The target was the MazG nucleotide pyrophosphohydrolase of the Pseudomonas syringae group, or possibly one domain of it.

Target sequence: MHCNIQILDSEENPWFIGKRDWPAEMVLKLAAERLPKAQELGLNKMQDAIPAFGSALAEVAKNNGSQDDIDKAVFELLMITCVIEQCMGIEADVLTHRDFNFVIYDTGAVRYDRVEAHHA

Starting nanobody, numbered sequentially along the chain: QVQLVESGGGLVQAGGSLRLSCAASGSISRFSTLGWYRQAPGKQRELVAVIISGRRIKYADSVEGRSTISSDNAKNTVYLQLSSLKPEDTAVYYCNANKFLLGLPGEEGSYWGQGTQVTVSS

Computed backbone of the complex, before any changes:
């Protein structure tokens, strides 16, 4: 599961660009294990969870967080996105064969596209 | 490494108010969550209030309407105002800050204070 991330400034110019790749089954398994914590925080709704994780990543990257801290933040964004989409009825085989493009705006808004069927 | 130190606890009569403070040794603007938990004797630690990414506040049902969480980034301090205190609010109150939204106790990037005792007499 490839993950492409851009974090934009107020003029929509990227100041952070990252790429990560993790096994999809690992992402979905680990996300399920942490879902009770997400529920405690009220992050079990799609509209609340993804922007909160995107904002957390932007803050880590903006504050010169270590590469390890950034990797963990990207991983959290990816895993919660996959779990929420699976709960919304997106098929697991679609998720396991897709790239995700995340765009995190200076406003804190997050847009993402599933880059489907591009995998040969 | 960030240190968190709570203050403002004490003995108060039912119906009273307290303001708890949590001073951080570093910038609090870097944390994804800033919150207060409490633990009464023989009970599990429970969420009281949390600020999520500086945008969203969640209160436990037991304190909603009579508590306010806030932060001051310039002072690196998180506050919890409790009013209309009840004997059931008697607990040790802990400040918590997490670098990551899904941070669990004991994990790197999850920081806890030593706690401040709040005792509410009838």
């Amino acid at each position: 599961m490839h993950c492409n991330i851009q974090i934009l400034d107020s003029e929509e110019n990227p100041w952070f660009i990252g790429k990560r790749d993790w096994p999809a089954e690992m992402v979905l398994k680990l996300a399920a294990e942490r879902l009770p914590k997400a529920q405690e925080l009220g992050l079990n709704k799609m509209q609340d969870a993804i922007p909160a994780f995107g904002s957390a990543l932007a803050e880590v990257a903006k504050n010169n967080g270590s590469q390890d801290d950034i990797d963990k933040a990207v991983f959290e964004l990816l895993m919660i996105t996959c779990v929420i989409e699976q709960c919304m009825g997106i098929e697991a085989d679609v998720l396991t064969h897709r790239d995700f493009n995340f765009v995190i705006y200076d406003t804190g808004a997050v847009r993402y596209d599933r880059v489907e069927a591009h995998h040969a | 490494q960030v240190q968190l130190v709570e203050s403002g606890g004490g003995l108060v009569q039912a119906g009273g108010s307290l303001r708890l403070s949590c001073a951080a040794s570093g910038s609090i603007s870097r944390f994804s969550t800033l919150g207060w938990y409490r633990q009464a004797p023989g009970k599990q630690r429970e969420l009281v209030a949390v600020i999520i990414s500086g945008r969203r506040i969640k209160y436990a049902d037991s304190v909603e309407g009579r508590s306010t969480i806030s932060s001051d980034n310039a002072k690196n301090t998180v506050y919890l105002q409790l009013s209309s205190l009840k004997p059931e609010d008697t607990a040790v109150y802990y400040c918590n800050a997490n670098k990551f939204l899904l941070g669990l106790p004991g994990e790197e990037g999850s920081y806890w204070g030593q706690g401040t005792q709040v005792t509410v007499s009838s």

All the structures and effects described here were predicted by computation, and none was measured.

## Mutant 1: Gly103Ala

Gly103Ala, in the binder's CDR3, improved the modelled interface over the starting design. Glycine and alanine both only grazed the target's Lys37 and Glu76, so the contacts did not explain the gain. Alanine allows fewer backbone conformations than glycine and may have steadied the loop between Leu102 and Leu104, which both lay against the target. This mutant became the reference, the design on which further swaps were made and against which they were judged.

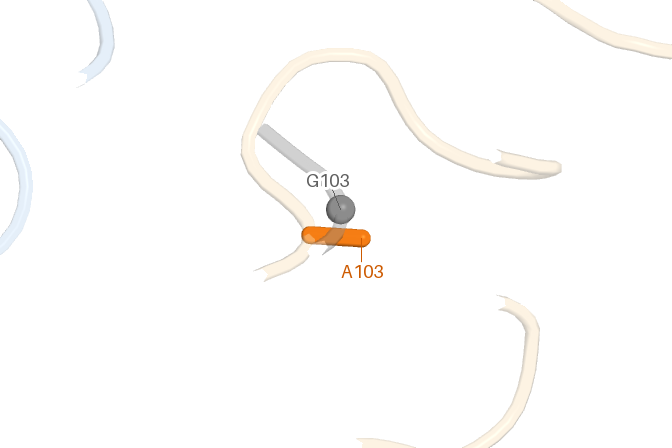
Gly103Ala, with the old residue in gray and the new in orange; target residues, blue in these close-ups, are too distant to be drawn here. Here and below, any dashes link polar atoms that lie close in one sampled model; only those that persist from model to model count as bonds in the text.

## Mutant 2: Ser53Phe

Ser53Phe, in CDR2, brought a large predicted loss. The serine had scarcely reached the target's Ala52, whereas the new ring lay against both Ala52 and the target's own Phe53. The binder's Ile52 also reached target Leu43, and its Leu101 traded target Ala52 for Leu41. Meanwhile, framework residues Tyr37 and Leu47 stopped packing against target Glu40.

The ring probably competed for a surface that Leu101 already occupied, making its new contacts at the expense of the wider fit. The serine was retained.

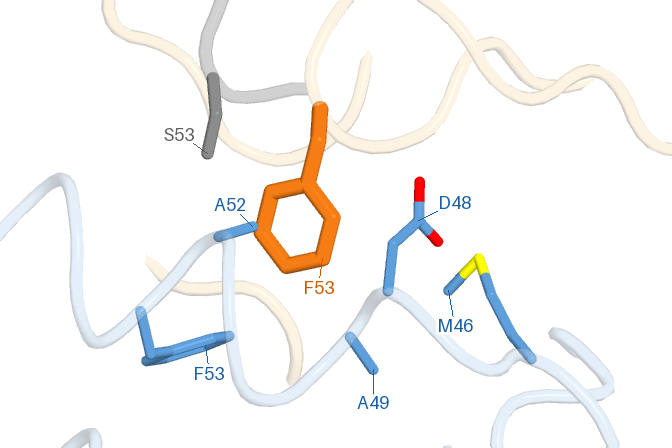
Ser53Phe beside target Met46, Asp48, Ala49, Ala52 and Phe53.

## Mutant 3: Leu104Val

With Leu104Val in CDR3, the nanobody was predicted to bind worse. Leucine had rested against the target's Arg34 and Lys37, helical residues whose charged tips sit on long hydrocarbon stems that can accept nonpolar packing. Valine, shorter and branched closer to the backbone, kept only Arg34. It apparently lacked the reach to cover both, and the reference stood.

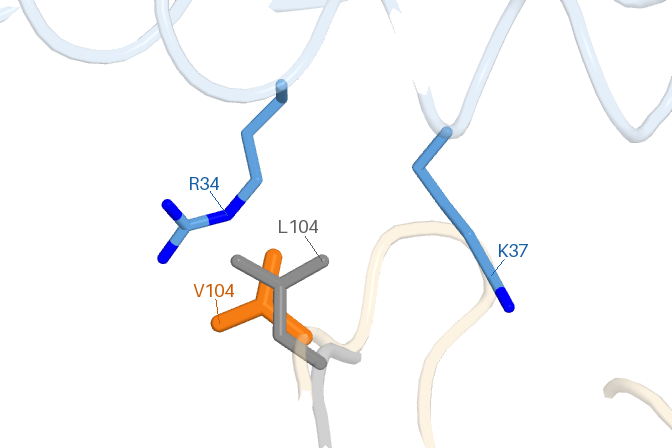
Leu104Val with target Arg34 and Lys37.

## Mutant 4: Phe100Arg + Leu102Gln

The modelled interface deteriorated sharply with Phe100Arg + Leu102Gln, both in CDR3. In the reference, Phe100 lay against target Asp69, Lys72 and Glu76. Leu102 nestled among target Arg34, Lys37, Ala38, Phe53 and Glu76, and formed backbone hydrogen bonds with Arg34 and Glu76.

The mutant could not be placed reliably on the target, so its contacts were unknown. Making two central nonpolar side chains polar plausibly removed much of the anchoring, although the pair could not show how much each swap cost. Neither was kept.

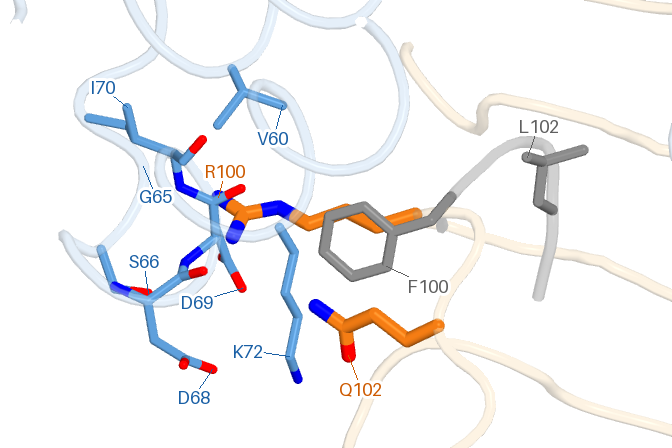
Phe100Arg + Leu102Gln laid onto the reference's pose, with target Val60, Gly65, Ser66, Asp68, Asp69, Ile70 and Lys72.

## Mutant 5: Lys58Leu + Lys99Arg

The predicted effect of Lys58Leu + Lys99Arg was strongly negative. In CDR2, Lys58 had contacted target Leu41 and Gly42, where a helix gives way to a loop, and leucine kept only Leu41. In CDR3, arginine preserved the salt bridge that Lys99 had made with target Asp69.

These modest differences did not account for so large a loss. Leucine lacked a charged tip to offer the nearby target backbone, and arginine may have fitted less comfortably than lysine, but neither swap was tested alone. Both lysines stayed.

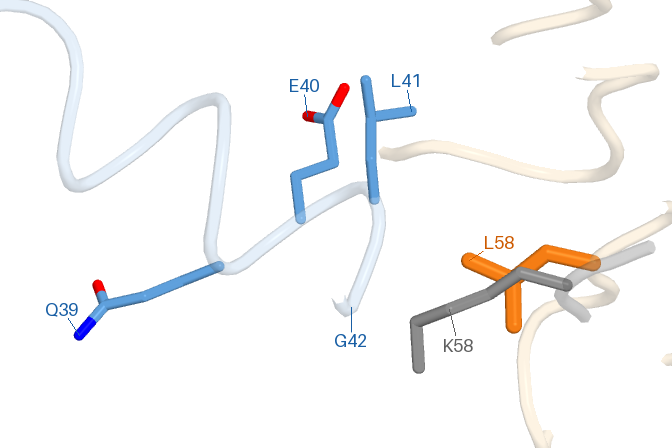
Lys58Leu, one of the two swaps, beside target Gln39, Glu40, Leu41 and Gly42.

## Mutant 6: Leu101Phe

Leu101Phe, in CDR3, produced a predicted gain. The leucine had touched target Ala52 and Phe53. Phenylalanine held these contacts, extended to Leu43 and Ala56, and preserved the backbone hydrogen bond to target Glu76. Elsewhere, the binder's Lys58 gained a hydrogen bond to the backbone of target Glu40, while Leu102 gave up target Lys37 and reached Met79.

The broad ring seemed to fill this nonpolar patch more completely, with the target's small alanines leaving it room. Much the same surface had been touched by Ser53Phe, so the position from which a ring approached appeared to matter. The mutant, carrying Ala103 and Phe101, became the reference.

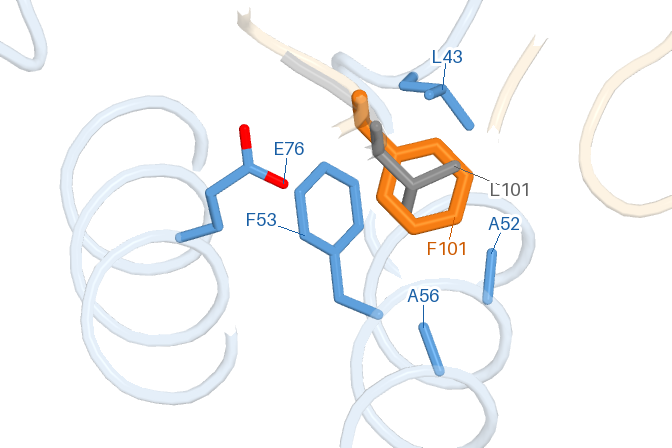
Leu101Phe among target Leu43, Ala52, Phe53, Ala56 and Glu76.

## Mutant 7: Phe100Lys

Phe100Lys was predicted to bind much worse. The ring had spanned target Asp69, Lys72 and Glu76, but lysine made only glancing contact with Glu76, and the nanobody shifted on the target. The binder's Phe101 picked up target Ala49 and Ile80, and Leu102 regained Lys37. In CDR2, however, Ile52 lost target Leu41, and Lys58 lost both its packing and its hydrogen bond with target Glu40.

Two acidic neighbors might seem to invite a positive charge, yet the result suggested that this stretch of helix was better served by a flat face lying across its side chains. The swap was dropped.

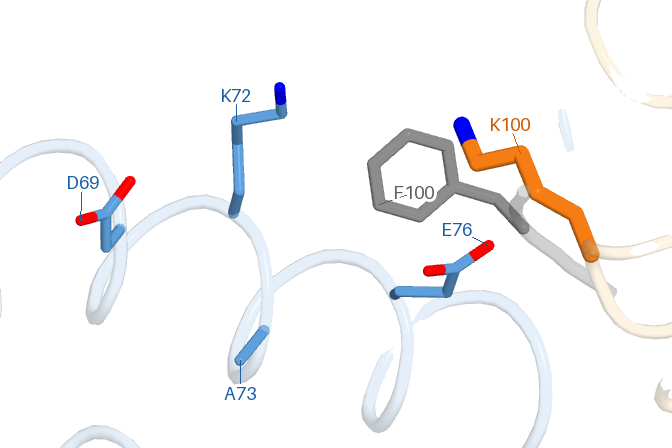
Phe100Lys with target Asp69, Lys72, Ala73 and Glu76.

## Mutant 8: Phe100Tyr

A predicted loss followed Phe100Tyr. Tyrosine still lay against target Lys72 and Glu76 but no longer against Asp69, and the binder's Leu102 stopped packing against Glu76. Retaining the ring probably explained why the damage was smaller than with lysine. The added hydroxyl found no evident hydrogen-bond partner and may have nudged the ring out of position. Phenylalanine remained.

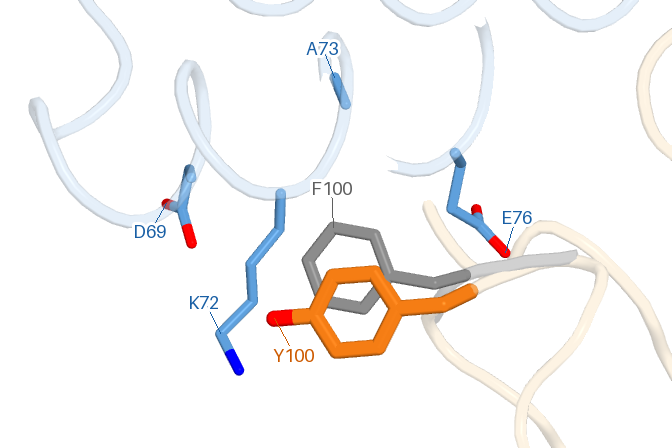
Phe100Tyr with target Asp69, Lys72, Ala73 and Glu76.

## Mutant 9: Leu102Thr

Leu102Thr made the modelled interface deteriorate severely. Leucine had occupied a pocket lined by target Arg34, Ala38, Phe53, Glu76 and Met79, with backbone hydrogen bonds to Arg34 and Glu76. With threonine, no trustworthy arrangement of the complex emerged. A short, polar side chain would be expected to underfill the pocket and bring a hydroxyl among nonpolar groups. The reference was unchanged.

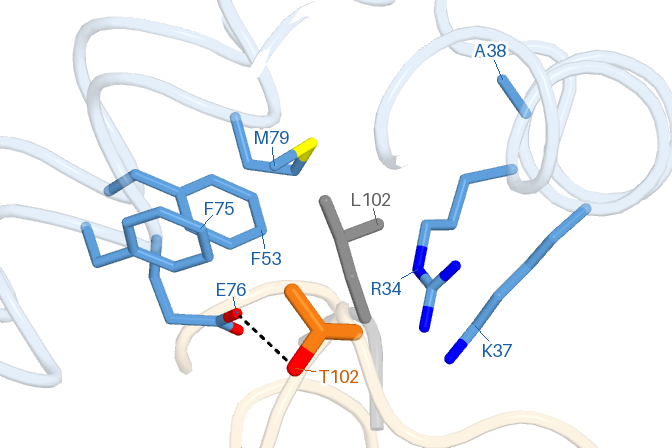
Leu102Thr amid target Arg34, Lys37, Ala38, Phe53, Phe75, Glu76 and Met79.

## Mutant 10: Lys58Arg + Leu104Gly

For Lys58Arg + Leu104Gly, the predicted effect was negative. Lys58 had hydrogen-bonded to the backbone of target Gln39 and Glu40 and rested against Glu40 and Leu41. Arginine kept only the bond to Glu40, and its packing moved to Leu41 and Gly42. Glycine at 104 made no lasting contact where leucine had covered target Arg34 and Lys37, although the binder's Leu102 recovered Lys37.

The missing leucine was a plausible cause, given the valine result, but the altered hydrogen bonding could also have contributed. Both swaps were discarded.

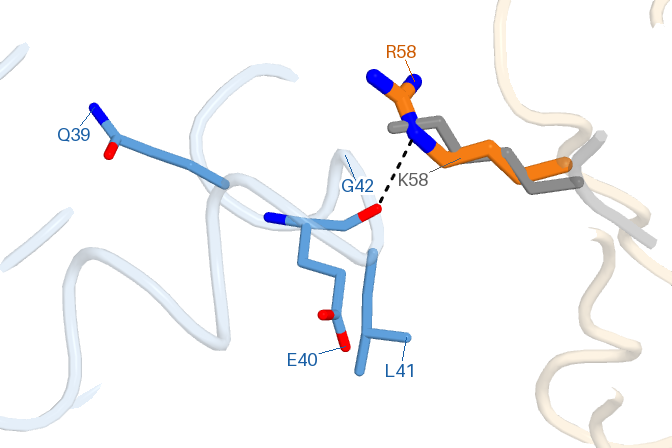
Lys58Arg, one of the two swaps, beside target Gln39, Glu40, Leu41 and Gly42.

## Mutant 11: Leu102Gly

Leu102Gly led to a large predicted loss. As with threonine, the nanobody's position on the target became uncertain. Glycine could in principle still make the backbone hydrogen bonds to target Arg34 and Glu76, but it offered no side chain to Ala38, Phe53 or Met79. The leucine probably both filled the pocket and held the loop in place for those bonds, and it was retained.

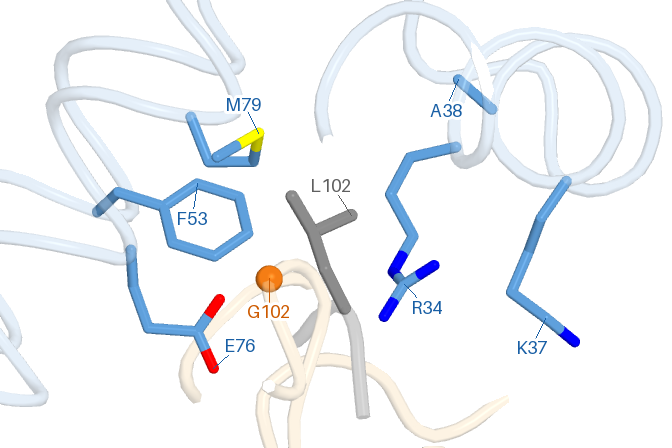
Leu102Gly amid target Arg34, Lys37, Ala38, Phe53, Glu76 and Met79.

## Mutant 12: Arg56Lys

Arg56Lys, in CDR2, left the modelled interface essentially unchanged. Arginine had formed a salt bridge with target Asp48 and hydrogen bonds to the backbone of the target's loop junction at Leu41 and Gly42. Lysine kept the salt bridge alone. The hydrogen bonds therefore seemed to add little, perhaps because water could readily replace them. The reference kept its arginine.

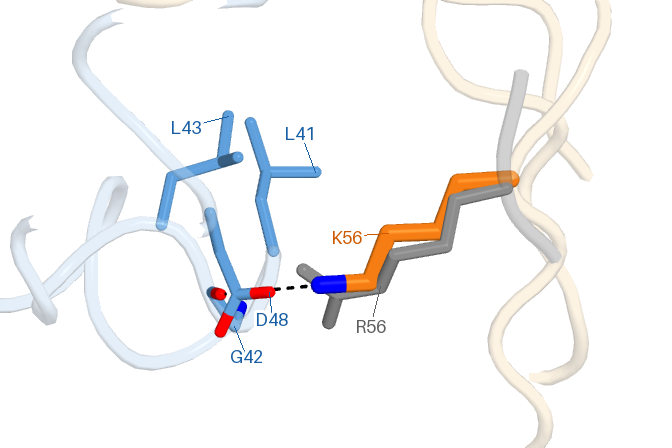
Arg56Lys with target Leu41, Gly42, Leu43 and Asp48.

## Mutant 13: Phe100Pro

The nanobody was predicted to bind far worse with Phe100Pro. No dependable model of the complex was obtained, so nothing could be said of what replaced the contacts with target Asp69, Lys72 and Glu76. Proline removed the aromatic face and restricted the backbone immediately before Phe101 and Leu102, and either effect could have unseated CDR3. The swap was not kept.

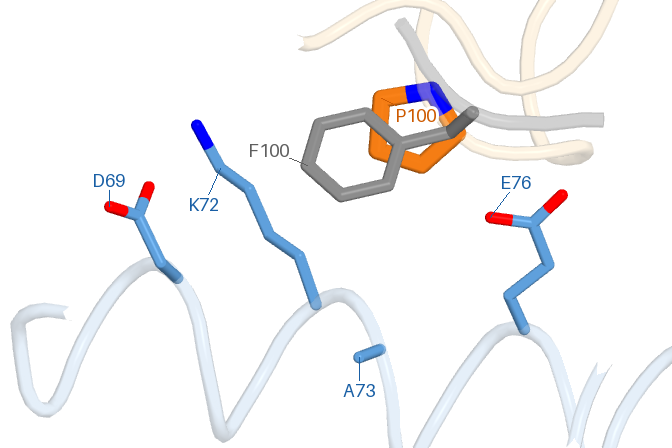
Phe100Pro with target Asp69, Lys72, Ala73 and Glu76.

## Mutant 14: Leu104Ala

Leu104Ala had a strongly negative predicted effect. Alanine merely brushed target Arg34 and no longer reached Lys37. The binder shifted, losing the hydrogen bond from Lys58 to the backbone of target Glu40 and the salt bridge from Glu108 to target Lys72.

Leucine apparently helped to brace the whole arrangement. Size alone did not set the penalty, however, since the glycine mutant, which also carried Lys58Arg, had suffered less. The reference stood.

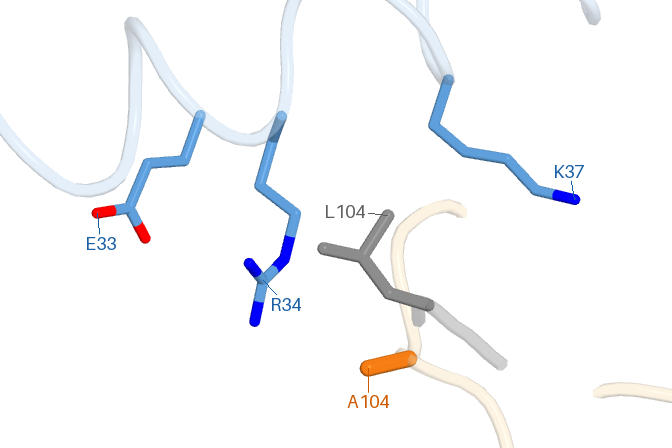
Leu104Ala beside target Glu33, Arg34 and Lys37.

## Mutant 15: Glu108Leu

With Glu108Leu, in CDR3, the modelled interface deteriorated. Glutamate had formed a salt bridge with target Lys72, whereas leucine found no stable partner. The binder's Phe100 also lost contact with target Asp69, and Lys58 lost its hydrogen bond to the backbone of target Glu40. The cost could have come from the broken ion pair, from an unpartnered nonpolar side chain, or from these more distant changes. Leucine was not carried forward.

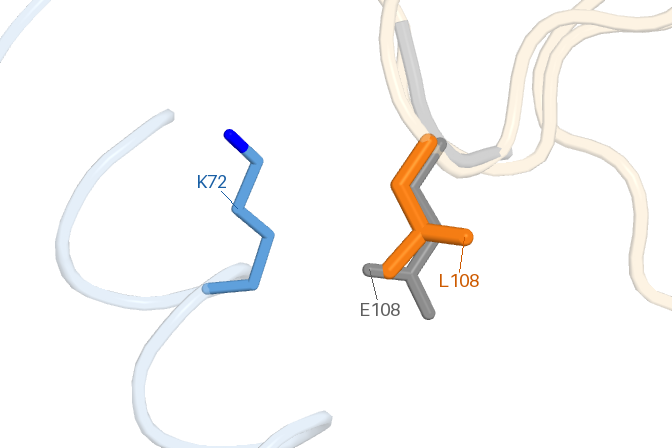
Glu108Leu with target Lys72.

## Mutant 16: Arg56Pro + Glu108Thr

Arg56Pro + Glu108Thr was predicted to bind better. Proline made no persistent target contact, giving up the arginine's salt bridge with Asp48 and its hydrogen bonds to Leu41 and Gly42. Threonine only skimmed target Lys72, with which glutamate had paired. The new contacts arose elsewhere: the binder's Arg55 settled against target Leu43 and Asp48, taking over the salt bridge with Asp48, and Arg30 in CDR1 hydrogen-bonded to target Asn63.

Proline may have reshaped CDR2 to present Arg55, and a small polar threonine may have suited position 108 better than leucine had. Neither swap was isolated, so the gain belonged to the pair, but the salt bridge to Lys72 was evidently dispensable in this setting. The mutant became the reference.

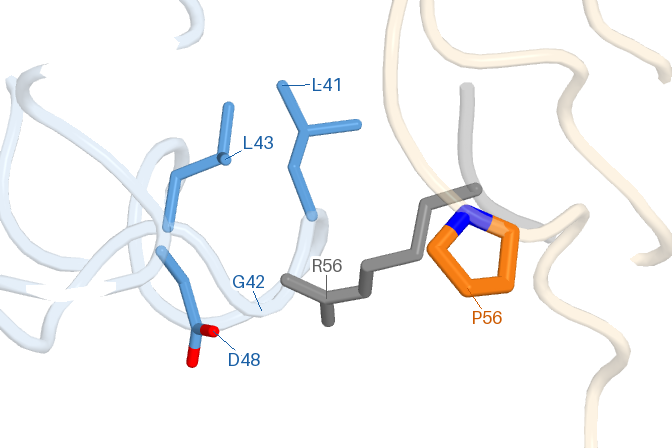
Arg56Pro, one of the two swaps, with target Leu41, Gly42, Leu43 and Asp48.

## Mutant 17: Leu102Trp

Leu102Trp caused a heavy predicted loss. Leucine had still been seated among target Arg34, Ala38, Phe53, Glu76 and Met79, whereas the tryptophan mutant yielded no credible placement. The bulky indole was probably too large for the pocket. Together with the threonine and glycine results, this suggested a site selective for size and shape as well as nonpolar character. Leucine stayed.

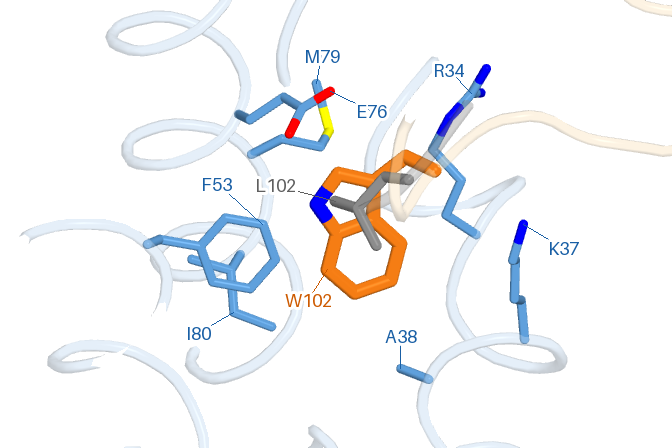
Leu102Trp amid target Arg34, Lys37, Ala38, Phe53, Glu76, Met79 and Ile80.

## What the predictions favored

The best design was mutant 16, which carried Arg56Pro + Leu101Phe + Gly103Ala + Glu108Thr. Its interface was modelled with confidence, and it was predicted to bind far better than the starting nanobody.

Final sequence: QVQLVESGGGLVQAGGSLRLSCAASGSISRFSTLGWYRQAPGKQRELVAVIISGRPIKYADSVEGRSTISSDNAKNTVYLQLSSLKPEDTAVYYCNANKFFLALPGETGSYWGQGTQVTVSS

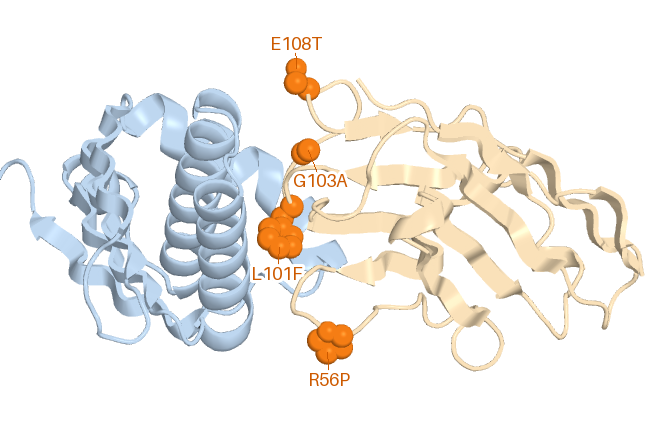
The whole final complex, with the target in pale blue, the binder in pale orange and the side chains that differ from the start as orange spheres.

The predictions favored a nonpolar run in CDR3, with a particular shape at each position. Phenylalanine at 100 lay across target Asp69, Lys72, Ala73 and Glu76, and phenylalanine at 101 covered target Leu43, Ala52, Phe53 and Ala56. Leucine at 102 filled the pocket by target Ala38, Phe53 and Met79, while leucine at 104 spanned target Arg34 and Lys37. Between these leucines, alanine was preferred to glycine.

Around this core, the binder's Thr33, Val50 and Ile52 met target Leu41, and framework Tyr37 and Leu47 met target Glu40, though none of these was varied. Lys58 bonded to the target backbone at Gln39 and Glu40, and was replaced only within unfavorable pairs. The binder's Arg55, Lys99 and Glu107 formed salt bridges with target Asp48, Asp69 and Arg34 respectively, and Arg30 reached target Asn63. Positions 56 and 108 did not need their charges when changed together to proline and threonine.

The predictions argued against polar, smaller or much larger residues at binder position 102, against lysine, proline or even tyrosine at 100, and against shortening the side chain at 104. They also disfavored leucine at 108 and a ring at 53, whose new contacts came with the loss of established ones.